# Side-chain replacements in a nanobody against a Ferruginibacter PAS domain protein

The nanobody covered a patch of β-strands and neighbouring helical segments on a PAS domain-containing protein from Ferruginibacter. All structures and effects described here came from computational prediction, not measurement, and real binding may differ.

Target sequence: MELTSNKNCKAPLLSWDIFCITYNSLMKDAEKHQQSALAIKQIALLNKWSKQQTKEAVENIQQYVIVVTDHLQRISYTGKGFQEMTGYSFEEAKGRNPKFLQGIATNKENTQAVRQQLYQKESTEIILENYRKNGEQYLCKIIIKPIININNKLVNFIAYEKEIAA

Starting nanobody: QVQLQESGGGLVQPGGSLRLSCAASGRISSDSSMSWFRQAPGKEREFVATARADGGSTFYADSVQGRFTVSRDNAKNTVYLQMNSLKPEDTAVYYCAIGERLGRIIILKYWGQGTQVTVSS

Predicted structure:
Amino acid sequence: MELTSNKNCKAPLLSWDIFCITYNSLMKDAEKHQQSALAIKQIALLNKWSKQQTKEAVENIQQYVIVVTDHLQRISYTGKGFQEMTGYSFEEAKGRNPKFLQGIATNKENTQAVRQQLYQKESTEIILENYRKNGEQYLCKIIIKPIININNKLVNFIAYEKEIAA
Amino acid sequence: QVQLQESGGGLVQPGGSLRLSCAASGRISSDSSMSWFRQAPGKEREFVATARADGGSTFYADSVQGRFTVSRDNAKNTVYLQMNSLKPEDTAVYYCAIGERLGRIIILKYWGQGTQVTVSS
């Protein structure tokens, strides 16, 4: 391997600096993705999700902010990007009904009707008019799916969320 | 049942303009939203713009902000999309959708068959 002259090189330190910044950013993103995947796999194991349900959730970490609730729609997990999008930490959201985030229903009758519709239809795409913690309005595309586990029991709802306009 | 018919698509050069229309037949609620989505080959359908009922706010995807304008004529149950300064990346099938409102939730209940927009030199 040669360490020949750099007589035609003018700013190798600048190129190296740009590379290091990009590399550190990529490594940080890879670590966050890995942590999110492990968290989802742990939820899936505890609640006996199918392998396909687990795979789908893991495959969507990059494109969507993932929110998981229990069967009573209490938030049990918020994924990568949740705080950046909503302004709320996981600790602020944990255990709360998602009314303040998703607005799925305004009363119990609407909640039951919406749940029936989502359970019976593969397409559960909705647009939510959300407000960040600081009060800023944004539009969020949400795909909500019930998780019926391998024992045929409803254990969770999973939401795939993406900010589409502000 | 509600039926949606898009029109106004076509072939246009970069920098050009097109105006899409979508007429809804049948009964729609007075607080429904009318929205535009688009889908390029091999990509997921993506949001473009929405017009709320009765002079409500409009929202636009970042990629079209400042270039596209959504409007609606409630007497005709028709939504329009004025597309200016078109770029090759705007090439897609454009879909009209009607959303039913449940508080802050908009459920996209009815979809049109789409109209092709092609931006090519």

Residues are numbered sequentially along each chain, without an antibody numbering scheme. In the starting model, the binder's CDR3 paired with the target strand around Ile127, while CDR2 and framework residues reached the adjoining surface. Each variant was built on the current lead and compared with it.

## 1. F59A

F59A was predicted to be a setback. Binder Phe59, in CDR2, had rested against target Leu139 and Ala165. Alanine removed the ring, probably leaving this nonpolar patch poorly covered, and no reliable pose emerged.

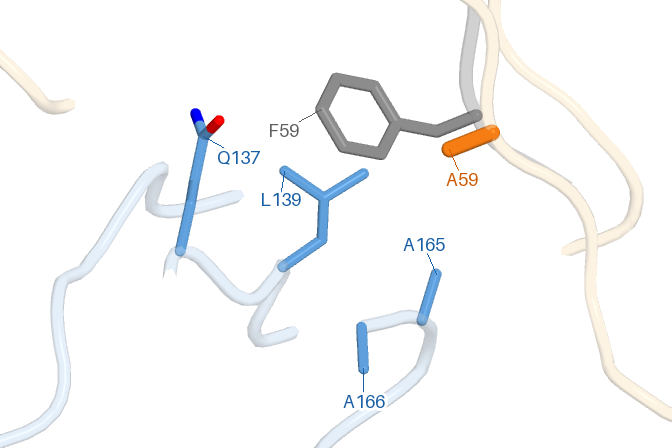
F59A beside target Leu139 and Ala165, with the old side chain gray, the new one orange and target residues blue. Dashes in these pictures mark polar contacts in a single prediction; a bond that most other predictions lack is treated as absent in the text.

## 2. I105T

Introducing I105T lowered the binder's predicted affinity. Binder Ile105, in CDR3, had nestled among target Ile104, Ile126 and Leu128. Threonine kept the β-branch but brought a hydroxyl into greasy surroundings, a likely reason the binder could not be placed with confidence.

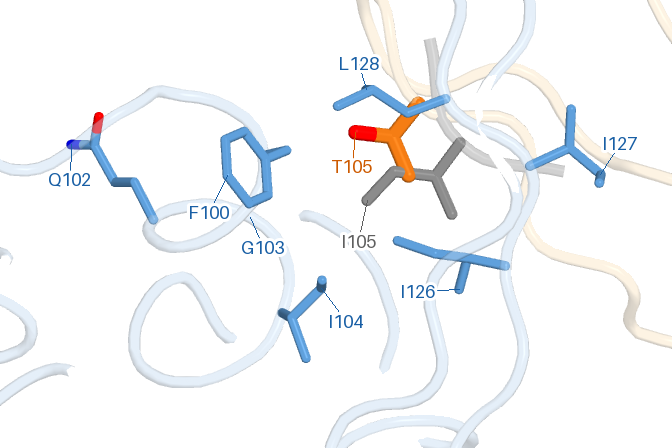
I105T near target Ile104, Ile126 and Leu128.

## 3. I105N

The modelled interface after I105N was less stable, and its arrangement uncertain. Asparagine's amide needs hydrogen-bond partners that the same three aliphatic target side chains could not supply. Both polar replacements thus suggested a hydrophobic requirement at binder position 105.

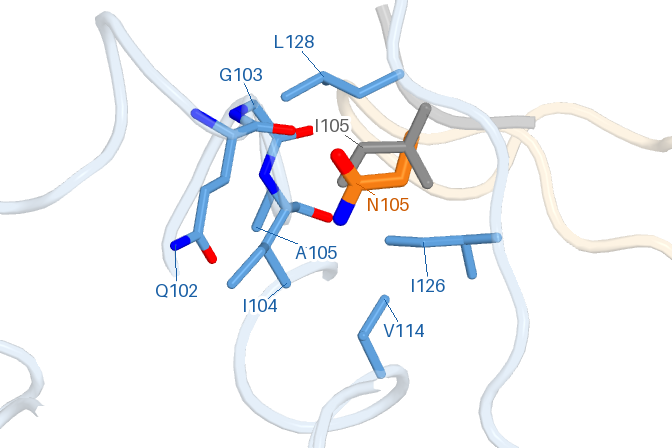
I105N laid onto the earlier design's pose, near target Ile104, Ile126 and Leu128.

## 4. F59L

The F59L mutation compromised computed affinity. Leucine was still nonpolar, yet gave no dependable pose. In this background, the flat phenylalanine ring apparently suited target Leu139 and Ala165 better than either smaller side chain. The starting design remained the current lead.

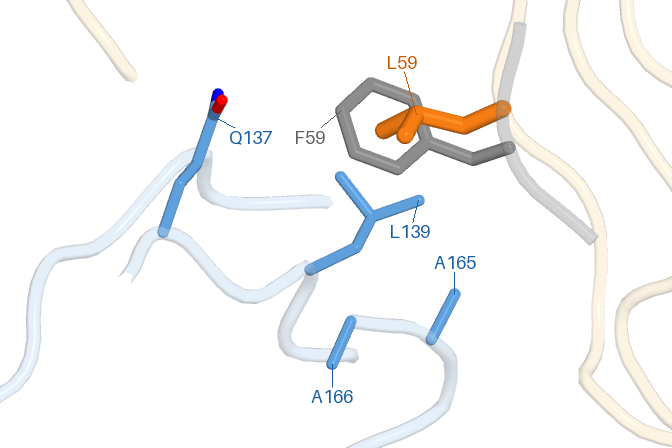
F59L beside target Leu139 and Ala165.

## 5. S35P/S57R/F59A

Carrying S35P/S57R/F59A, the binder was greatly improved in predicted binding and became the current lead. Neither serine had touched the target consistently. Now Pro35, in CDR1, packed against target Ile127, and Arg57, in CDR2, reached far enough to hydrogen-bond with target Gln137. Ala59 only grazed target Leu139 and Ala165.

Elsewhere, binder Ile107 met target Val114 and binder Leu108 gained a backbone hydrogen bond with target Glu125, while binder Glu44 lost its bond to target Gln63. Since F59A alone had been unfavorable, its partners presumably compensated, but their contributions could not be separated.

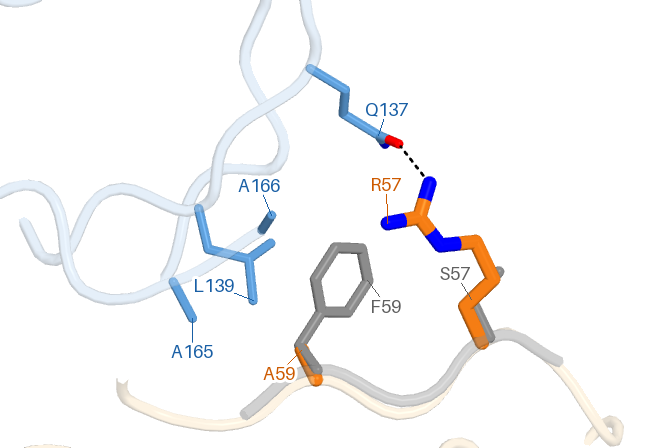
F59A and S57R near target Gln137, Leu139 and Ala165.

## 6. R104K

R104K was likely a major setback, leaving no convincing model of the complex. Binder Arg104, in CDR3, had made a backbone hydrogen bond with target Glu129 and lain against Glu129 and Tyr131, despite the like charge of target Lys99 nearby. Lysine preserved the charge, so arginine's reach and flat guanidinium group may have been what mattered.

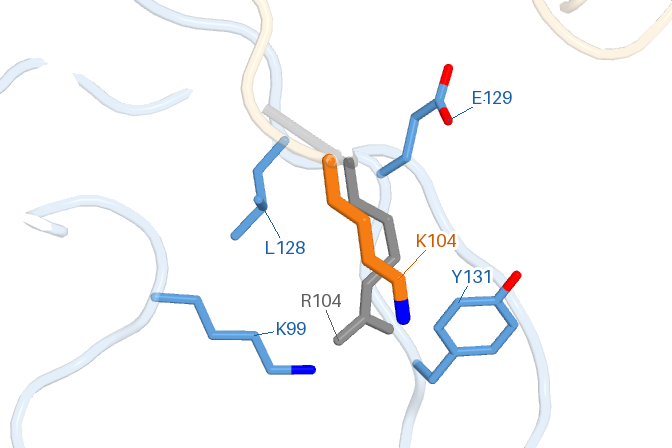
R104K among target Lys99, Glu129 and Tyr131.

## 7. S29P

Introducing S29P sharply lowered expected affinity, and the pose became uncertain. Binder Ser29, in CDR1, had no persistent contact with the target, so contacts did not explain the result. Proline's restricted backbone may have distorted the loop.

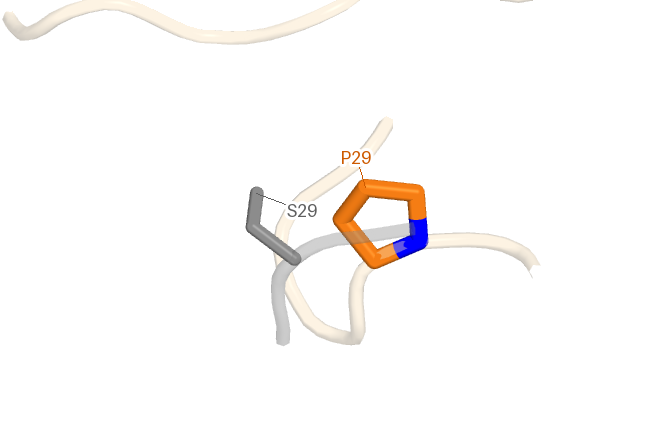
S29P, with no target residue close enough to draw.

## 8. R104H

The predicted interface after R104H was much less stable, with no well-defined pose. Histidine offered a flat group but was shorter and mostly uncharged. It probably could not stretch along target Glu129 and Tyr131 as arginine had.

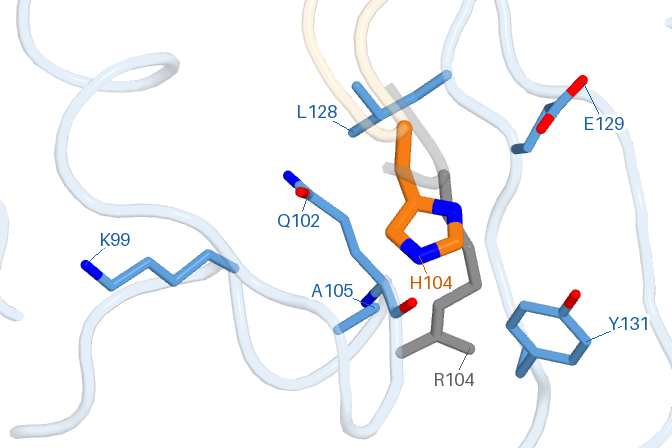
R104H near target Lys99, Glu129 and Tyr131.

## 9. A59V/R104I/I106L

The A59V/R104I/I106L combination severely compromised modelled affinity, and the binder found no reliable placement. Valine added bulk where alanine had brushed target Leu139 and Ala165, and isoleucine displaced the binder's Arg104. Leucine removed the strand-favoring β-branch of binder Ile106, which had paired with target Ile127 through the backbone and packed against Ile127 and Glu129. Losing the arginine could have sufficed, but no replacement was isolated.

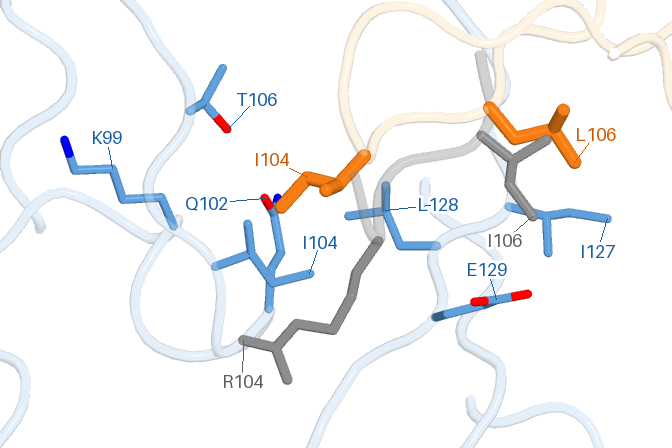
R104I and I106L near target Ile127, Leu128 and Glu129.

## 10. I106D

Carrying I106D, the binder was heavily impaired in predicted binding and lacked a trustworthy pose. Aspartate would set a negative charge beside target Glu129 and withdraw nonpolar cover from Ile127. Its low strand propensity may also have disturbed the backbone pairing.

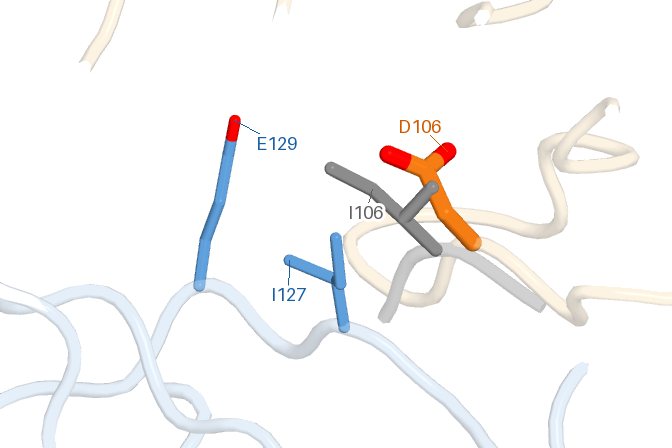
I106D beside target Ile127 and Glu129.

## 11. L108S

L108S was predicted to be a large setback, with the binder's position unresolved. Binder Leu108, in CDR3, had lain across target Glu125 and Ile127 while bonding to the Glu125 backbone. Serine could in principle keep that bond, which pointed to lost side-chain packing as the cause.

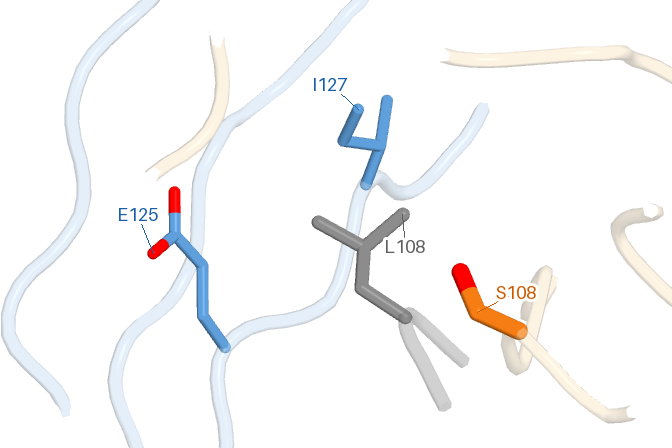
L108S beside target Glu125 and Ile127.

## 12. L102K/R104Y/I106T

Introducing L102K/R104Y/I106T greatly lowered computed affinity and gave no credible pose. Within CDR3, lysine put a charge where leucine had touched target Asn110, tyrosine replaced the arginine along target Glu129 and Tyr131, and threonine made the contact with target Ile127 more polar. Any of the three could have contributed.

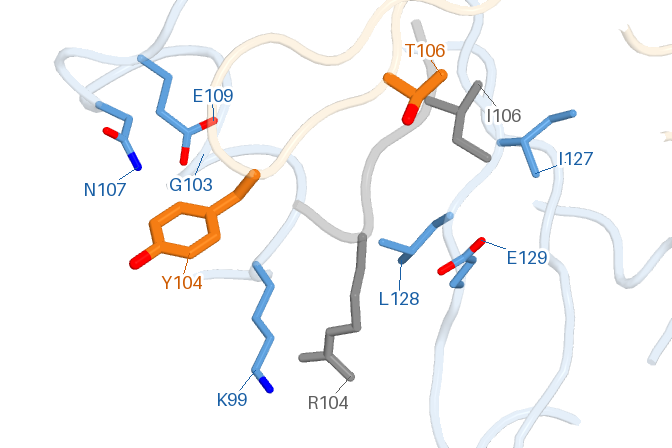
R104Y and I106T laid onto the earlier design's pose, near target Lys99, Ile127 and Glu129.

## 13. A53S

The modelled interface after A53S was more stable, and this variant became the current lead. Neither alanine nor serine at this CDR2 position held a steady contact with the target, and binder Phe37 lost its packing against target Ile127. The contacts therefore left the gain unexplained.

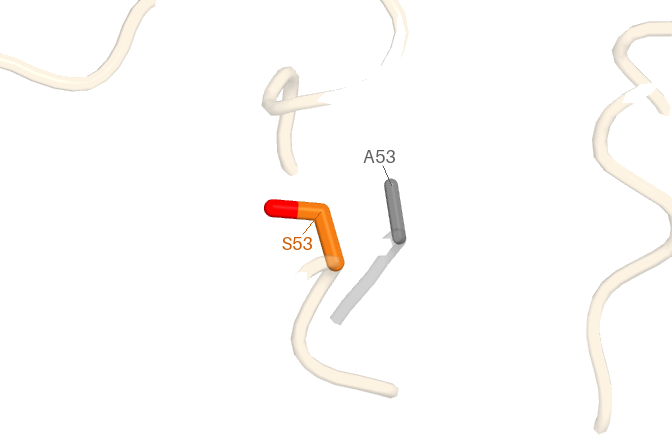
A53S, with no target residue within drawing distance.

## 14. L102F

The L102F mutation strongly boosted predicted affinity and was carried forward. Binder Leu102 had touched only target Asn110, whereas phenylalanine also reached Ala113 and Val114. The broader ring probably buried more of this helical surface. Binder Ile105 also gained contact with target Val114, binder Ile107 traded target Ile126 for Gln117, and binder Phe37 returned to target Ile127.

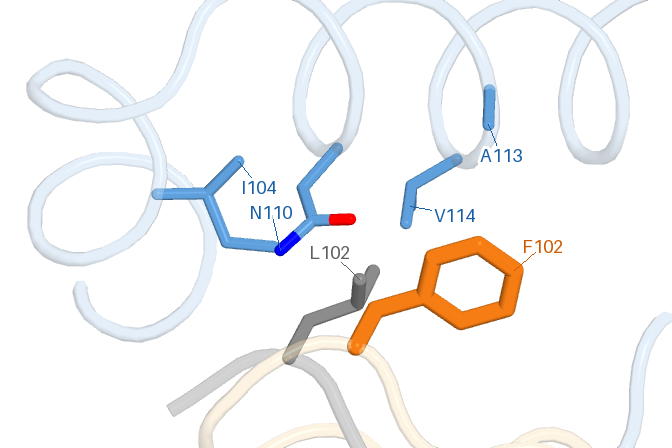
L102F against target Asn110, Ala113 and Val114.

## 15. G103K

Carrying G103K, the binder was far weaker in predicted binding than the current lead. Binder Gly103, in CDR3, had skimmed target Asn110. Lysine made only glancing contact with target Glu129, without a salt bridge, and the neighbouring Phe102 lost its hold on target Val114. Glycine may have permitted a turn that seated the ring.

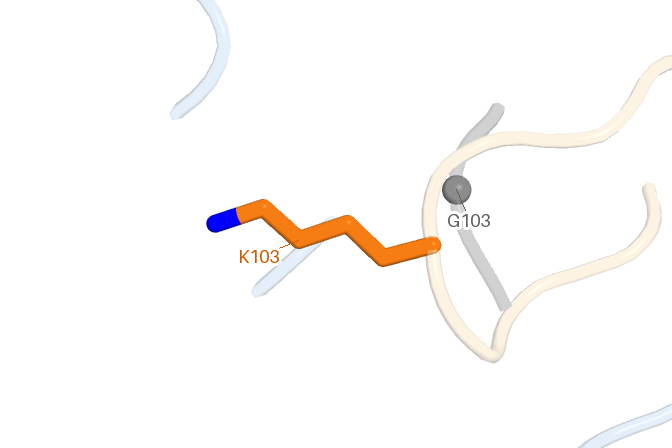
G103K, with no target residue near enough to show.

## 16. P35S/I107V/L108K

P35S/I107V/L108K was likely a severe setback, and no firm pose was obtained. Serine removed the binder's proline from target Ile127, valine shortened the side chain touching target Val114 and Gln117, and lysine replaced the leucine over target Glu125 and Ile127. Any attraction to Glu125 apparently failed to offset the reduced nonpolar packing, though the individual effects were unknown.

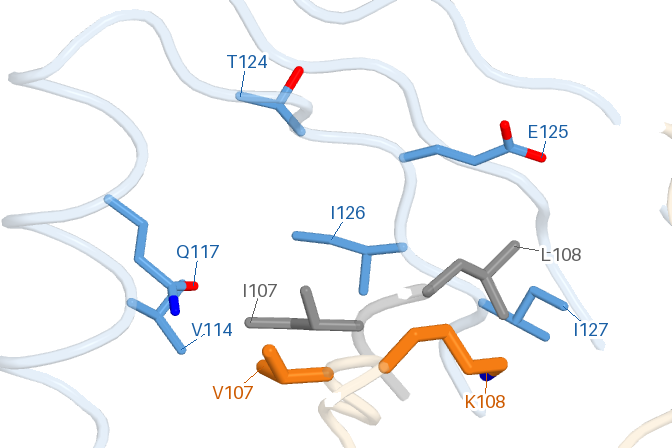
I107V and L108K near target Val114, Gln117, Glu125 and Ile127.

## 17. R104E/I105V/L108I

Introducing R104E/I105V/L108I cut expected affinity steeply and left the pose in doubt. Glutamate would face the like charge of target Glu129, whose backbone had hydrogen-bonded with binder Arg104. Valine would fill less of the pocket of target Phe100, Ile104, Val114 and Ile126, while isoleucine reshaped the contact with target Glu125 and Ile127. The charge reversal was a plausible cause, but was not tested alone.

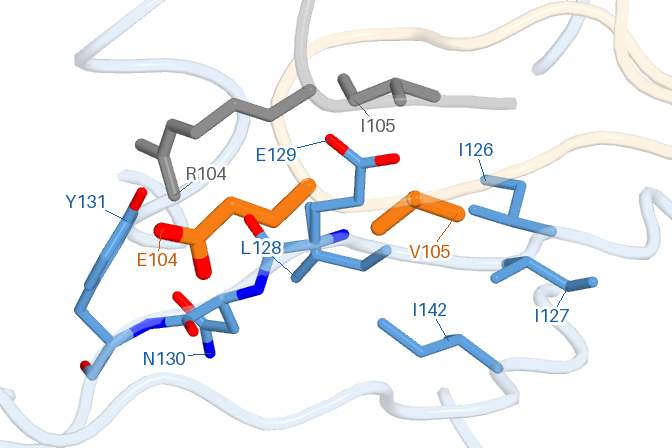
I105V and R104E laid onto the earlier design's pose, near target Ile126, Glu129 and Tyr131.

## The final design and the target's preferences

The best design was variant 14, carrying S35P/A53S/S57R/F59A/L102F. Its interface was confidently modelled, and its predicted binding was far better than that of the starting nanobody.

Final nanobody: QVQLQESGGGLVQPGGSLRLSCAASGRISSDSSMPWFRQAPGKEREFVATARSDGGRTAYADSVQGRFTVSRDNAKNTVYLQMNSLKPEDTAVYYCAIGERFGRIIILKYWGQGTQVTVSS

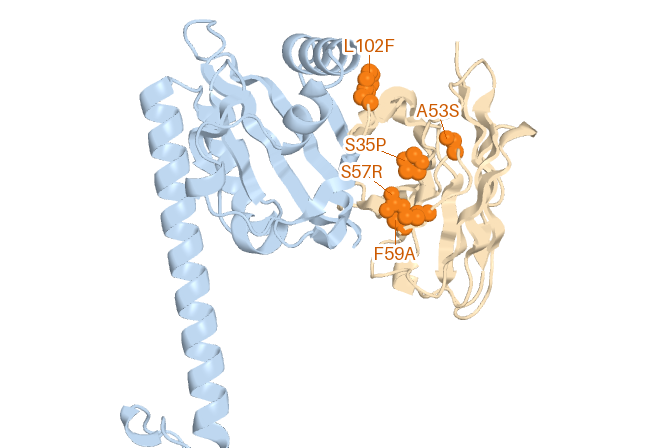
The final complex, with the target pale blue, the binder pale orange and side chains that differ from the start as orange spheres.

The predictions favored a CDR3 that paired with the target strand, with binder Arg104, Ile106 and Leu108 making backbone bonds to target Glu129, Ile127 and Glu125, respectively. They favored nonpolar cover over target Ile127, supplied by binder Pro35, Phe37, Phe47, Ile106 and Leu108. On the helical side, they favored an aromatic ring at binder position 102, glycine beside it, and isoleucine in the pocket at 105, with Ile107 also touching target Val114.

Polar contacts completed the modelled interface: binder Arg52 and Arg101 formed salt bridges with target Glu129, and binder Arg57 bonded to target Gln137. Serine was preferred to alanine at binder position 53 for unclear reasons, and alanine at 59 was favored only alongside Pro35 and Arg57.

The predictions argued against polar side chains at binder positions 105, 106 and 108, proline at 29, lysine at 103, and every tested substitute for Arg104, even lysine.